Scientist: How can a nanobody grip a surface that mixes leucines and prolines with polar and charged side chains? That is the problem at this site on a PHP domain-containing protein from Chloroflexota.

The target sequence is: MLIDLHCHTKVHSACSALTPEALVRAARARGLDGVCITEHDALWQLADIELLAAAMDFVVLRGIEVTTEVGHVLVYGVSLHDPAMATLDELHRIVRAEGGLMYLAHPSRRYGTLPPADLAAVFDSVEVQNGTEGMLQNDNAALLARGLALPGIGGSDSHGVREVGVCATEFEDDVRDEASFLRAMRAGRYAARRL

The starting nanobody is: QVQLVESGGGLVQPGGSLRLSCAASGFTLSDYLMSWVRQAPGEGFEWVSSIVLYVAFHDGDSAKGRFTTSRDDAKNTLYLQMSNLQPEDTGVYYCATEDPKGRPREYDSWGQGTQVTVSS

The predicted pose of the binder on its target:
């Protein structure tokens, strides 16, 4: 299954021009099997995700792109966004308490504060194919994940229709809903793709 | 033209320290995965460490908390700080680039190497 794990909509991401419906249509037209909406510092209510998925007859999932002092962190498997997540230490504590996952987004971007040297102590993996990054940046992210012996994810980081699905994650396991998504993510049987 | 020039090797006693340098020209070092690789006399090449982005990796056996890999972007230079050196660390030390499309530990460009000799 091909799922775009990093998408923004205008519902909670001011920088995005995508309506949720336009996101799903673009993903379907590109041959994706699903999308994961990861708004800036906001989490969609699960009921709203389920309504959108049912209305569009498509796999729609949720996460957060959290802004921290070390950069953006993709978060999956938490029940709400908490403003305390803006610091990496508090984010790590909250995510671990809920049994969630946190991935370092587009690790080739520079930030004022560097991530911890032992990434595997904090992050469950990294985004190795980001649709807004160049080939060199994505190749370096993939080499980082390989050096850590971690799988990597792919996402478009889409803010407009043309960007949707240019990068995605291919899962071996079946993904239908949040529960099966989190199981598939924890199983690690996936690979990042540029499409 | 891409060039990598290693320096800072020499003769040291067991327990001693060295800092190796690798000056890069013709490309921006921080845009690539950079590695330190060594070759003992009569042996094959052994991976020592790599650095990509802001993260360094070390071979668990050779590192054992003795080696630190760093980069100075302003000088376009890679460093290997070695401490508590032992005779088994003797060899020629190279810096190299790794092809991101190639097999792991397949190196594209190499320096000429710098000799490290650890003996009493």
């Amino acid at each position: 299954m091909l799922i775009d794990l990093h998408c923004h909509t205008k519902v909670h991401s001011a920088c995005s021009a995508l309506t949720p419906e336009a996101l799903v249509r673009a993903a379907r037209a590109r041959g994706l099997d699903g999308v994961c909406i990861t708004e800036h510092d906001a989490l969609w209510q699960l009921a709203d995700i389920e309504l959108l998925a049912a209305a569009m007859d498509f796999v729609v999932l949720r996460g957060i792109e959290v802004t921290t002092e070390v950069g953006h962190v993709l978060v999956y498997g938490v029940s709400l966004h908490d403003p305390a997540m803006a610091t990496l230490d508090e984010l790590h504590r909250i995510v671990r308490a809920e049994g969630g996952l946190m991935y370092l987004a587009h690790p080739s971007r520079r930030y004022g504060t560097l991530p911890p040297a032992d990434l595997a102590a904090v992050f469950d993996s990294v985004e190795v194919q980001n649709g807004t990054e160049g080939m060199l940046q994505n190749d370096n992210a993939a080499l980082l994940a390989r050096g850590l012996a971690l799988p990597g994810i792919g996402g478009s980081d889409s803010h407009g229709v043309r960007e949707v699905g240019v990068c995605a994650t291919e899962f071996e396991d079946d993904v239908r809903d949040e529960a099966s998504f989190l199981r598939a993510m924890r199983a690690g049987r996936y690979a990042a793709r540029r499409l | 033209q891409v060039q990598l020039v290693e320096s800072g090797g020499g003769l040291v006693q067991p327990g001693g320290s060295l800092r190796l340098s690798c000056a890069a020209s013709g490309f921006t070092l921080s845009d690539y995965l950079m590695s330190w690789v060594r070759q003992a006399p009569g042996e094959g090449f052994e991976w020592v460490s790599s650095i990509v982005l802001y993260v360094a990796f070390h071979d668990g056996d050779s590192a054992k908390g003795r080696f630190t890999t760093s980069r100075d972007d302003a000088k376009n230079t890679l460093y290997l700080q070695m401490s508590n050196l032992q005779p088994e660390d003797t060899g020629v030390y190279y810096c190299a680039t790794e092809d991101p499309k190639g097999r792991p530990r397949e190196y594209d460009s190499w320096g000429q190497g710098t000799q490290v000799t650890v003996s009493s």

Colleague: It has to cover greasy groups without leaving buried polar ones unpaired. All the structures and outcomes here are computed, with no experimental check. Numbering is sequential along each chain, not by an antibody scheme.

Scientist: What does Phe57→Leu/Lys101→Arg do, in the binder's CDR2 and CDR3 loops?

Colleague: Predicted affinity decreases, so the starting sequence remains the working design. Phe57 lies against target Gly147 and Leu148, while Lys101 meets target Met135 and forms a salt bridge with Asp139. The mutant has no reliable placement, and neither mutation can be singled out.

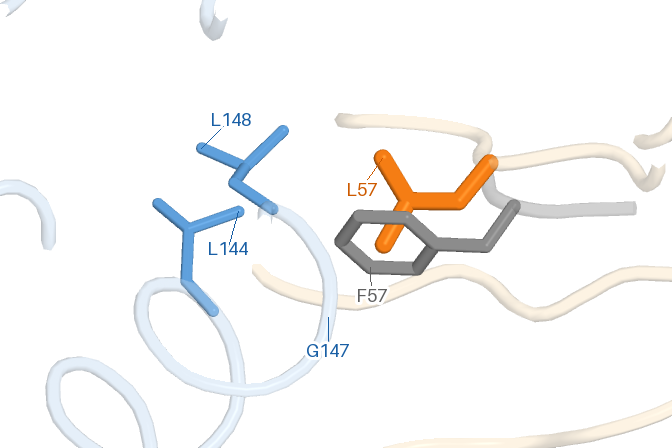
Phe57→Leu near target Leu144, Gly147 and Leu148, with the old side chain gray, the new one orange and target residues blue. Throughout, dashed lines are the polar contacts of just the one model drawn; only those that persist from model to model count as bonds in the text.

Scientist: And Val55→Trp/Arg103→Gln, in the same loops?

Colleague: The modelled interaction is essentially unchanged, and neither is kept. Trp55 retains valine's contacts with target Leu119 and Leu144, adds Leu104, Pro115 and Ala117, and hydrogen-bonds to the Pro116 backbone. Either residue at 103 only grazes target Arg146. More contact need not mean a better design.

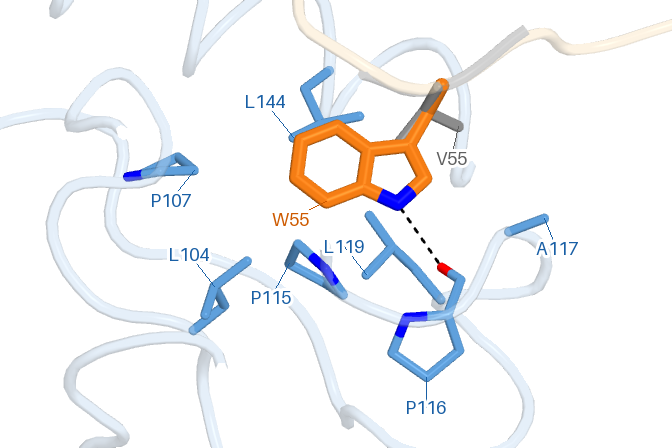
Val55→Trp among target Leu104, Pro115, Pro116, Leu119 and Leu144.

Scientist: What about Tyr54→Trp in CDR2?

Colleague: It is favored by the calculation and becomes the working design. Tyrosine rests on target Arg110 and Leu114. Tryptophan keeps Leu114, reaches Leu104, Pro107, Pro115 and Leu119, and hydrogen-bonds to the backbone of Pro115 and Pro116. The larger ring probably fills this nonpolar patch better while still offering a hydrogen-bond donor.

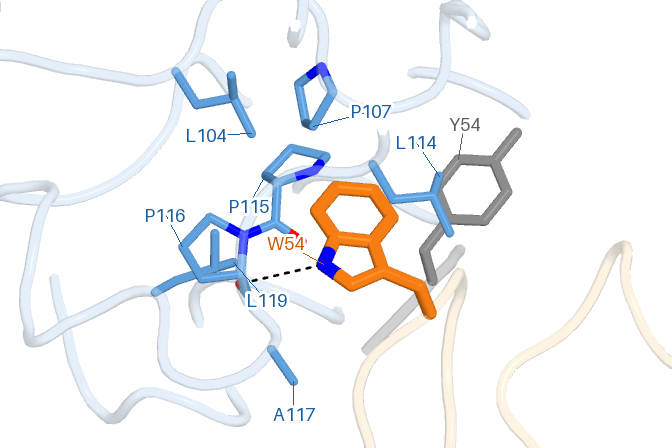
Tyr54→Trp among target Leu104, Pro107, Leu114, Pro115 and Leu119.

Scientist: How does Leu33→Gly in CDR1 fare?

Colleague: Predicted affinity increases, and glycine is carried forward. Leucine presses against target Leu143, whereas glycine only brushes it and Asn140. However, binder Tyr32 now meets target Leu136, and binder Glu98 meets Leu143. Removing bulk may let these neighbours settle against the helix.

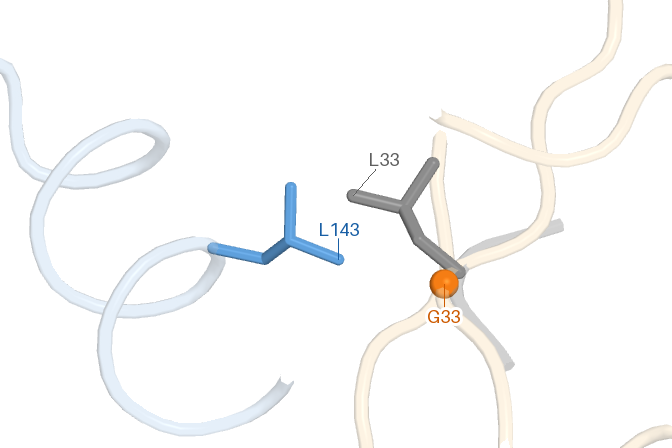
Leu33→Gly beside target Leu143.

Scientist: And Gly33→Lys/Gly102→Ser, in CDR1 and CDR3?

Colleague: The modelled interaction gets much weaker, so both glycines stay. Lys33 contacts target Leu143, but binder Glu98 loses that contact and its salt bridge to target Arg146. Position 102 also loses its backbone hydrogen bond to Arg146. Crowding at 33 or an altered backbone at 102 could be responsible.

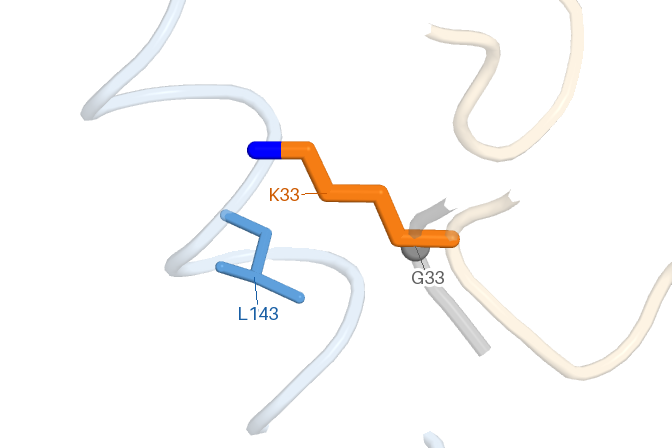
Gly33→Lys beside target Leu143.

Scientist: What happens with Leu53→Ser in CDR2?

Colleague: It is strongly disfavored by the calculation and is dropped. Leucine spans the target's loop residues Pro107 and Ser108 and its helical Asn140 and Leu144. With serine, no dependable binding arrangement emerges, presumably because a small polar group cannot fill that space.

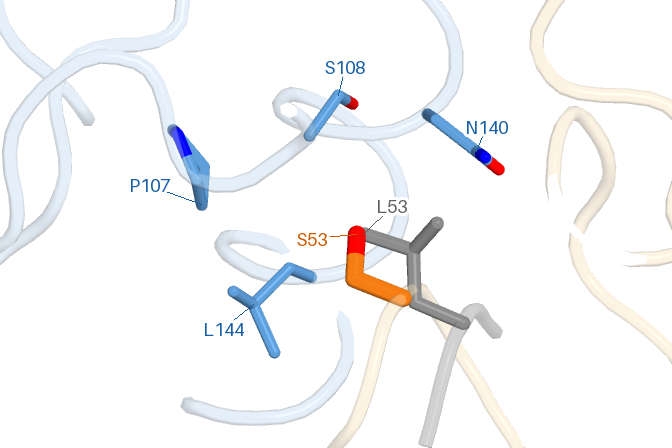
Leu53→Ser among target Pro107, Ser108, Asn140 and Leu144.

Scientist: And next door, Val52→Ala?

Colleague: It underperforms in silico, so valine stays. Alanine keeps target Leu143 and Leu144 but loses Asn140, and binder Val55 loses target Leu119. Valine's branches may help seat the whole loop.

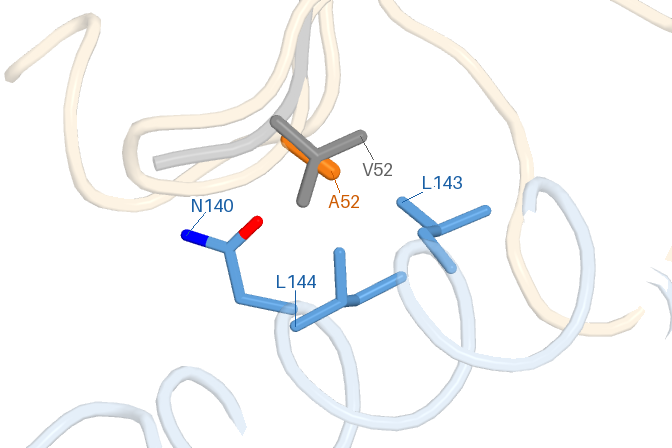
Val52→Ala against target Asn140, Leu143 and Leu144.

Scientist: What does Pro104→Ile do in CDR3?

Colleague: Predicted affinity holds about level, and proline remains. Isoleucine leans on target Arg146, which proline only skims, but the fuller contact brings no evident benefit.

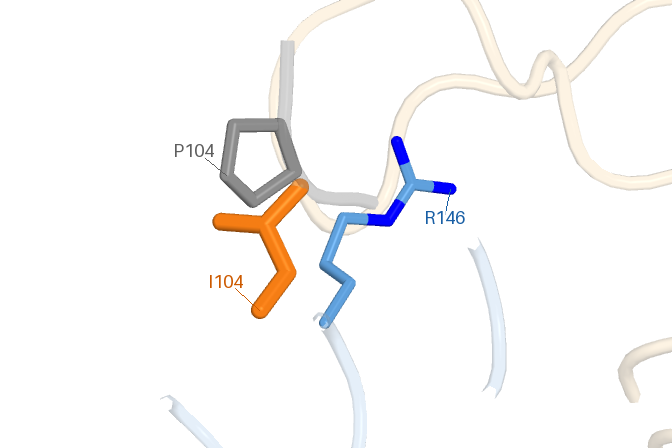
Pro104→Ile beside target Arg146.

Scientist: How about Val52→Met?

Colleague: Predicted affinity decreases sharply, and the mutant is set aside. Like alanine, methionine retains target Leu143 and Leu144 but loses Asn140. A long, flexible chain seems a poor substitute for valine's compact shape, though the contacts don't explain the size of the drop.

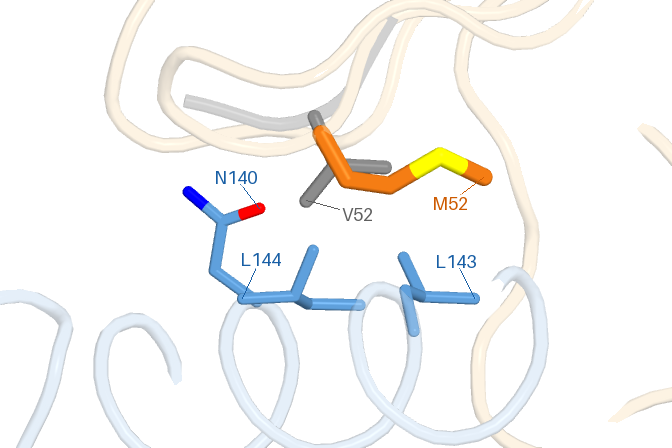
Val52→Met against target Asn140, Leu143 and Leu144.

Scientist: And Phe57→Gln/Pro100→Asn, in CDR2 and CDR3?

Colleague: The pair underperforms badly in silico and is discarded. In the working design, Phe57 covers target Leu144 and Gly147, and Pro100 sits on target Asp139 and Leu143. The mutant's position is uncertain. Polar amides plausibly suit these leucines less well, but their separate effects are unknown.

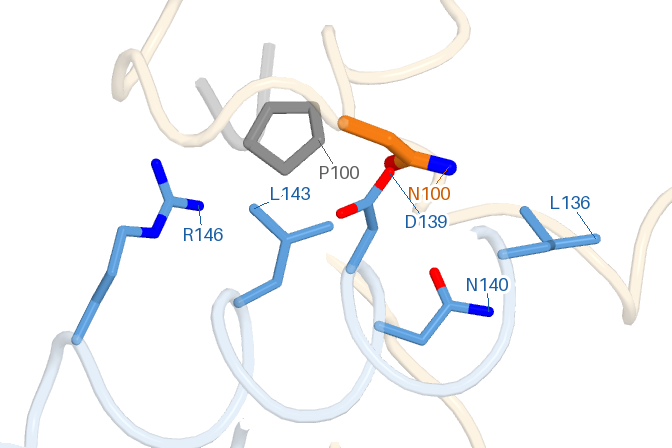
Pro100→Asn near target Asp139, Leu143 and Arg146.

Scientist: What of Leu53→Ser/Pro100→Lys?

Colleague: It is heavily disfavored by the calculation, so neither is adopted. It replaces both the leucine linking the target's loop and helix and the proline on target Leu143, and no trustworthy complex results. Ser53 alone already does that, so we learn little about lysine.

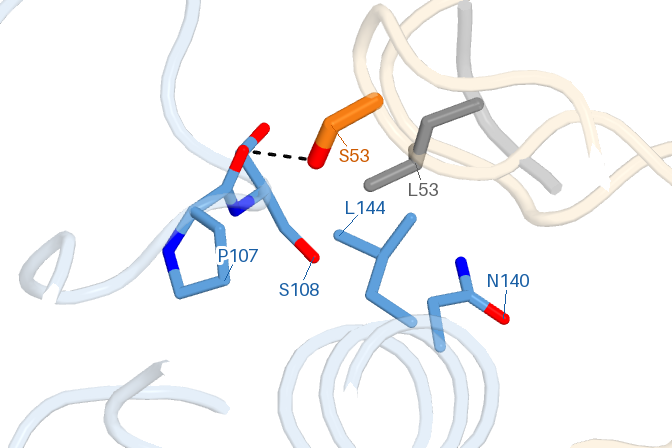
Leu53→Ser with target Pro107, Ser108, Asn140 and Leu144.

Scientist: What about Lys101→Glu/Glu106→Arg, both in CDR3?

Colleague: The modelled interaction gets stronger, and both join the working design. Lys101 by now only grazes target Met135 and Asp139. Glu101 has no persistent target contact, nor does either residue at 106, so the contacts don't explain the gain.

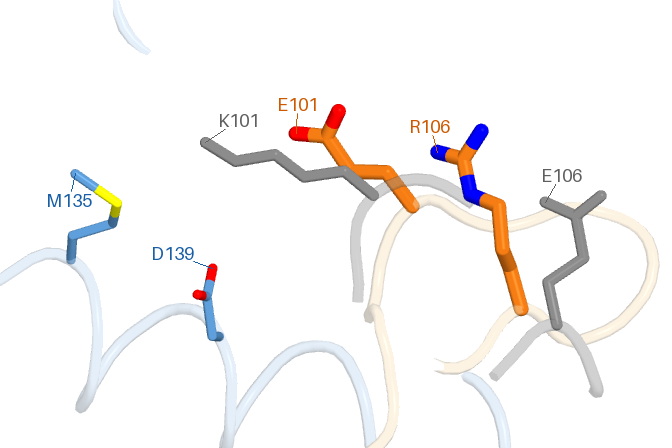
Lys101→Glu/Glu106→Arg with target Met135 and Asp139.

Scientist: And Val52→Leu?

Colleague: Predicted affinity decreases steeply, so valine is retained. Valine fits against target Asn140, Leu143 and Leu144, while the leucine mutant cannot be placed with confidence. Taken with alanine and methionine, this suggests that shape matters here beyond greasiness.

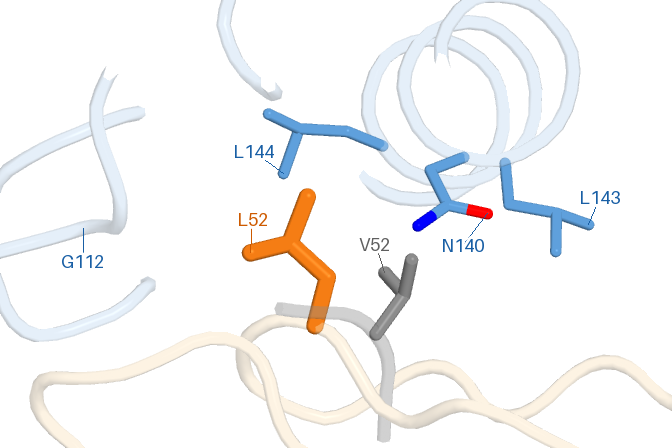
Val52→Leu near target Asn140, Leu143 and Leu144.

Scientist: How does Asp31→Phe/Trp54→Phe do, in CDR1 and CDR2?

Colleague: The modelled interaction gets far weaker, and the working design stands. Asp31 makes a backbone hydrogen bond to target Asn140, and Trp54 bonds to the backbone of target Pro115. The mutant has no convincing fit. Phe54 lacks the indole NH, but added bulk at 31 could also matter.

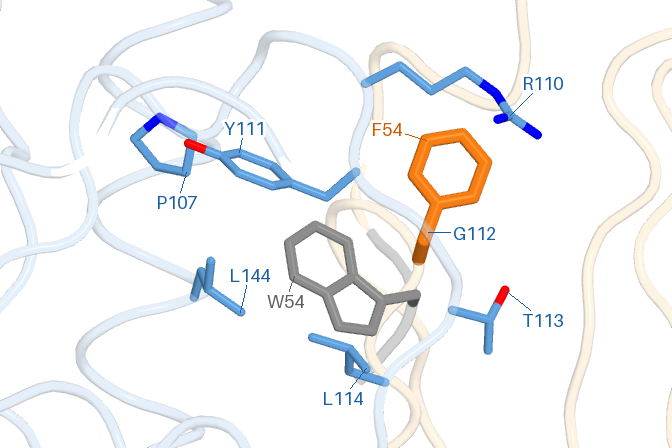
Trp54→Phe near target Pro107, Arg110 and Leu114.

Scientist: And Trp54→Tyr/Arg106→Glu?

Colleague: This mutant underperforms by a wide margin in silico and is not kept. Tyrosine still touches target Pro115 but loses the hydrogen bond, along with Leu104, Pro107, Leu114 and Leu119. Position 106 has no lasting contact either way. The loss at 54 is a likely contributor, although the charge reversal may add to it.

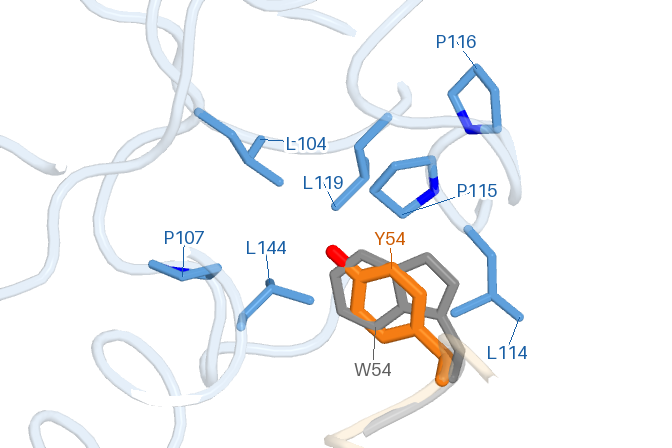
Trp54→Tyr among target Leu104, Pro107, Leu114, Pro115 and Leu119.

Scientist: What about Asp31→Ala/Asp99→Asn, in CDR1 and CDR3?

Colleague: It outperforms the working design in silico and replaces it. The backbone hydrogen bonds persist, from binder 31 to target Asn140 and from binder 99 to target Arg146, so the contacts offer no explanation. Shedding negative charge might make it cheaper to displace water, but neither mutation can be credited alone.

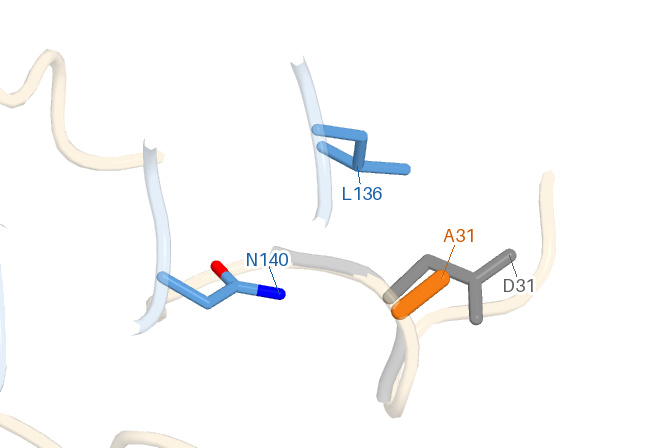
Asp31→Ala near target Leu136 and Asn140.

Scientist: And Trp54→Tyr/Asn99→Asp?

Colleague: Predicted affinity decreases greatly, and both are rejected. Tyrosine keeps target Leu114, Pro115 and Leu119 but loses Leu104 and the Pro115 hydrogen bond. Binder residues 99 and 102 both lose their backbone bonds to target Arg146. Binder Phe57 gains target Leu148, apparently too little to offset losses in both loops.

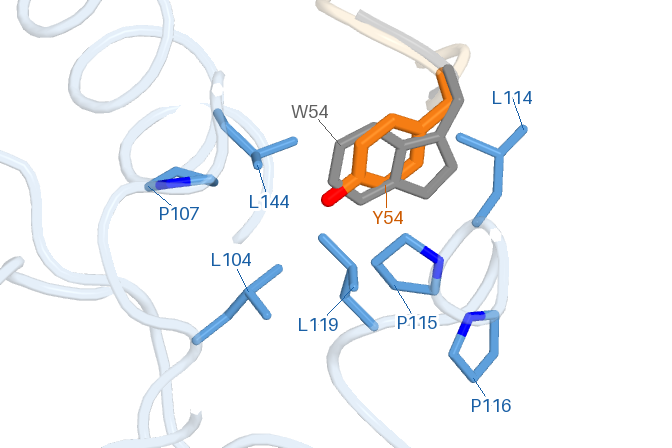
Trp54→Tyr with target Leu104, Leu114, Pro115 and Leu119.

Scientist: Which design comes out best overall?

Colleague: The one carrying Asp31→Ala/Leu33→Gly/Tyr54→Trp/Asp99→Asn/Lys101→Glu/Glu106→Arg. It far outperforms the starting nanobody in silico, and its interface is predicted with confidence.

Its sequence is: QVQLVESGGGLVQPGGSLRLSCAASGFTLSAYGMSWVRQAPGEGFEWVSSIVLWVAFHDGDSAKGRFTTSRDDAKNTLYLQMSNLQPEDTGVYYCATENPEGRPRRYDSWGQGTQVTVSS

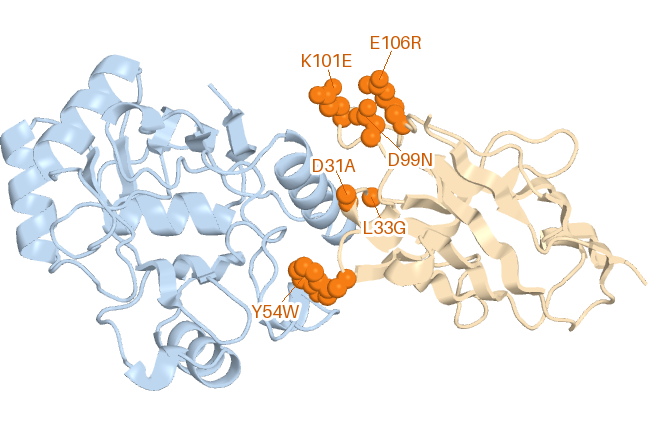
The final complex, with the target pale blue, the binder pale orange and side chains that differ from the start as orange spheres.

Scientist: So what does this target want from a binder?

Colleague: The predictions favor a hydrophobic CDR2: compact valine at 52 against the target helix, leucine at 53 between helix and loop, and tryptophan at 54 covering leucines and bonding to the backbone of target Pro115. Binder Val55 and Phe57 extend the cover over target Leu144. In CDR1, they favor glycine at 33 and backbone bonds to target Asn140.

In CDR3, the favored arrangement puts Pro100 on target Leu143 and holds target Arg146 through the binder's Glu98 salt bridge and backbone bonds from Asn99 and Gly102. Ala31 with Asn99, and Glu101 with Arg106, are supported only as pairs. The predictions argue against resizing Val52, putting serine at 53 or using a smaller ring at 54, and, less cleanly, against bulk at 33 or polar replacements at 57 and 100.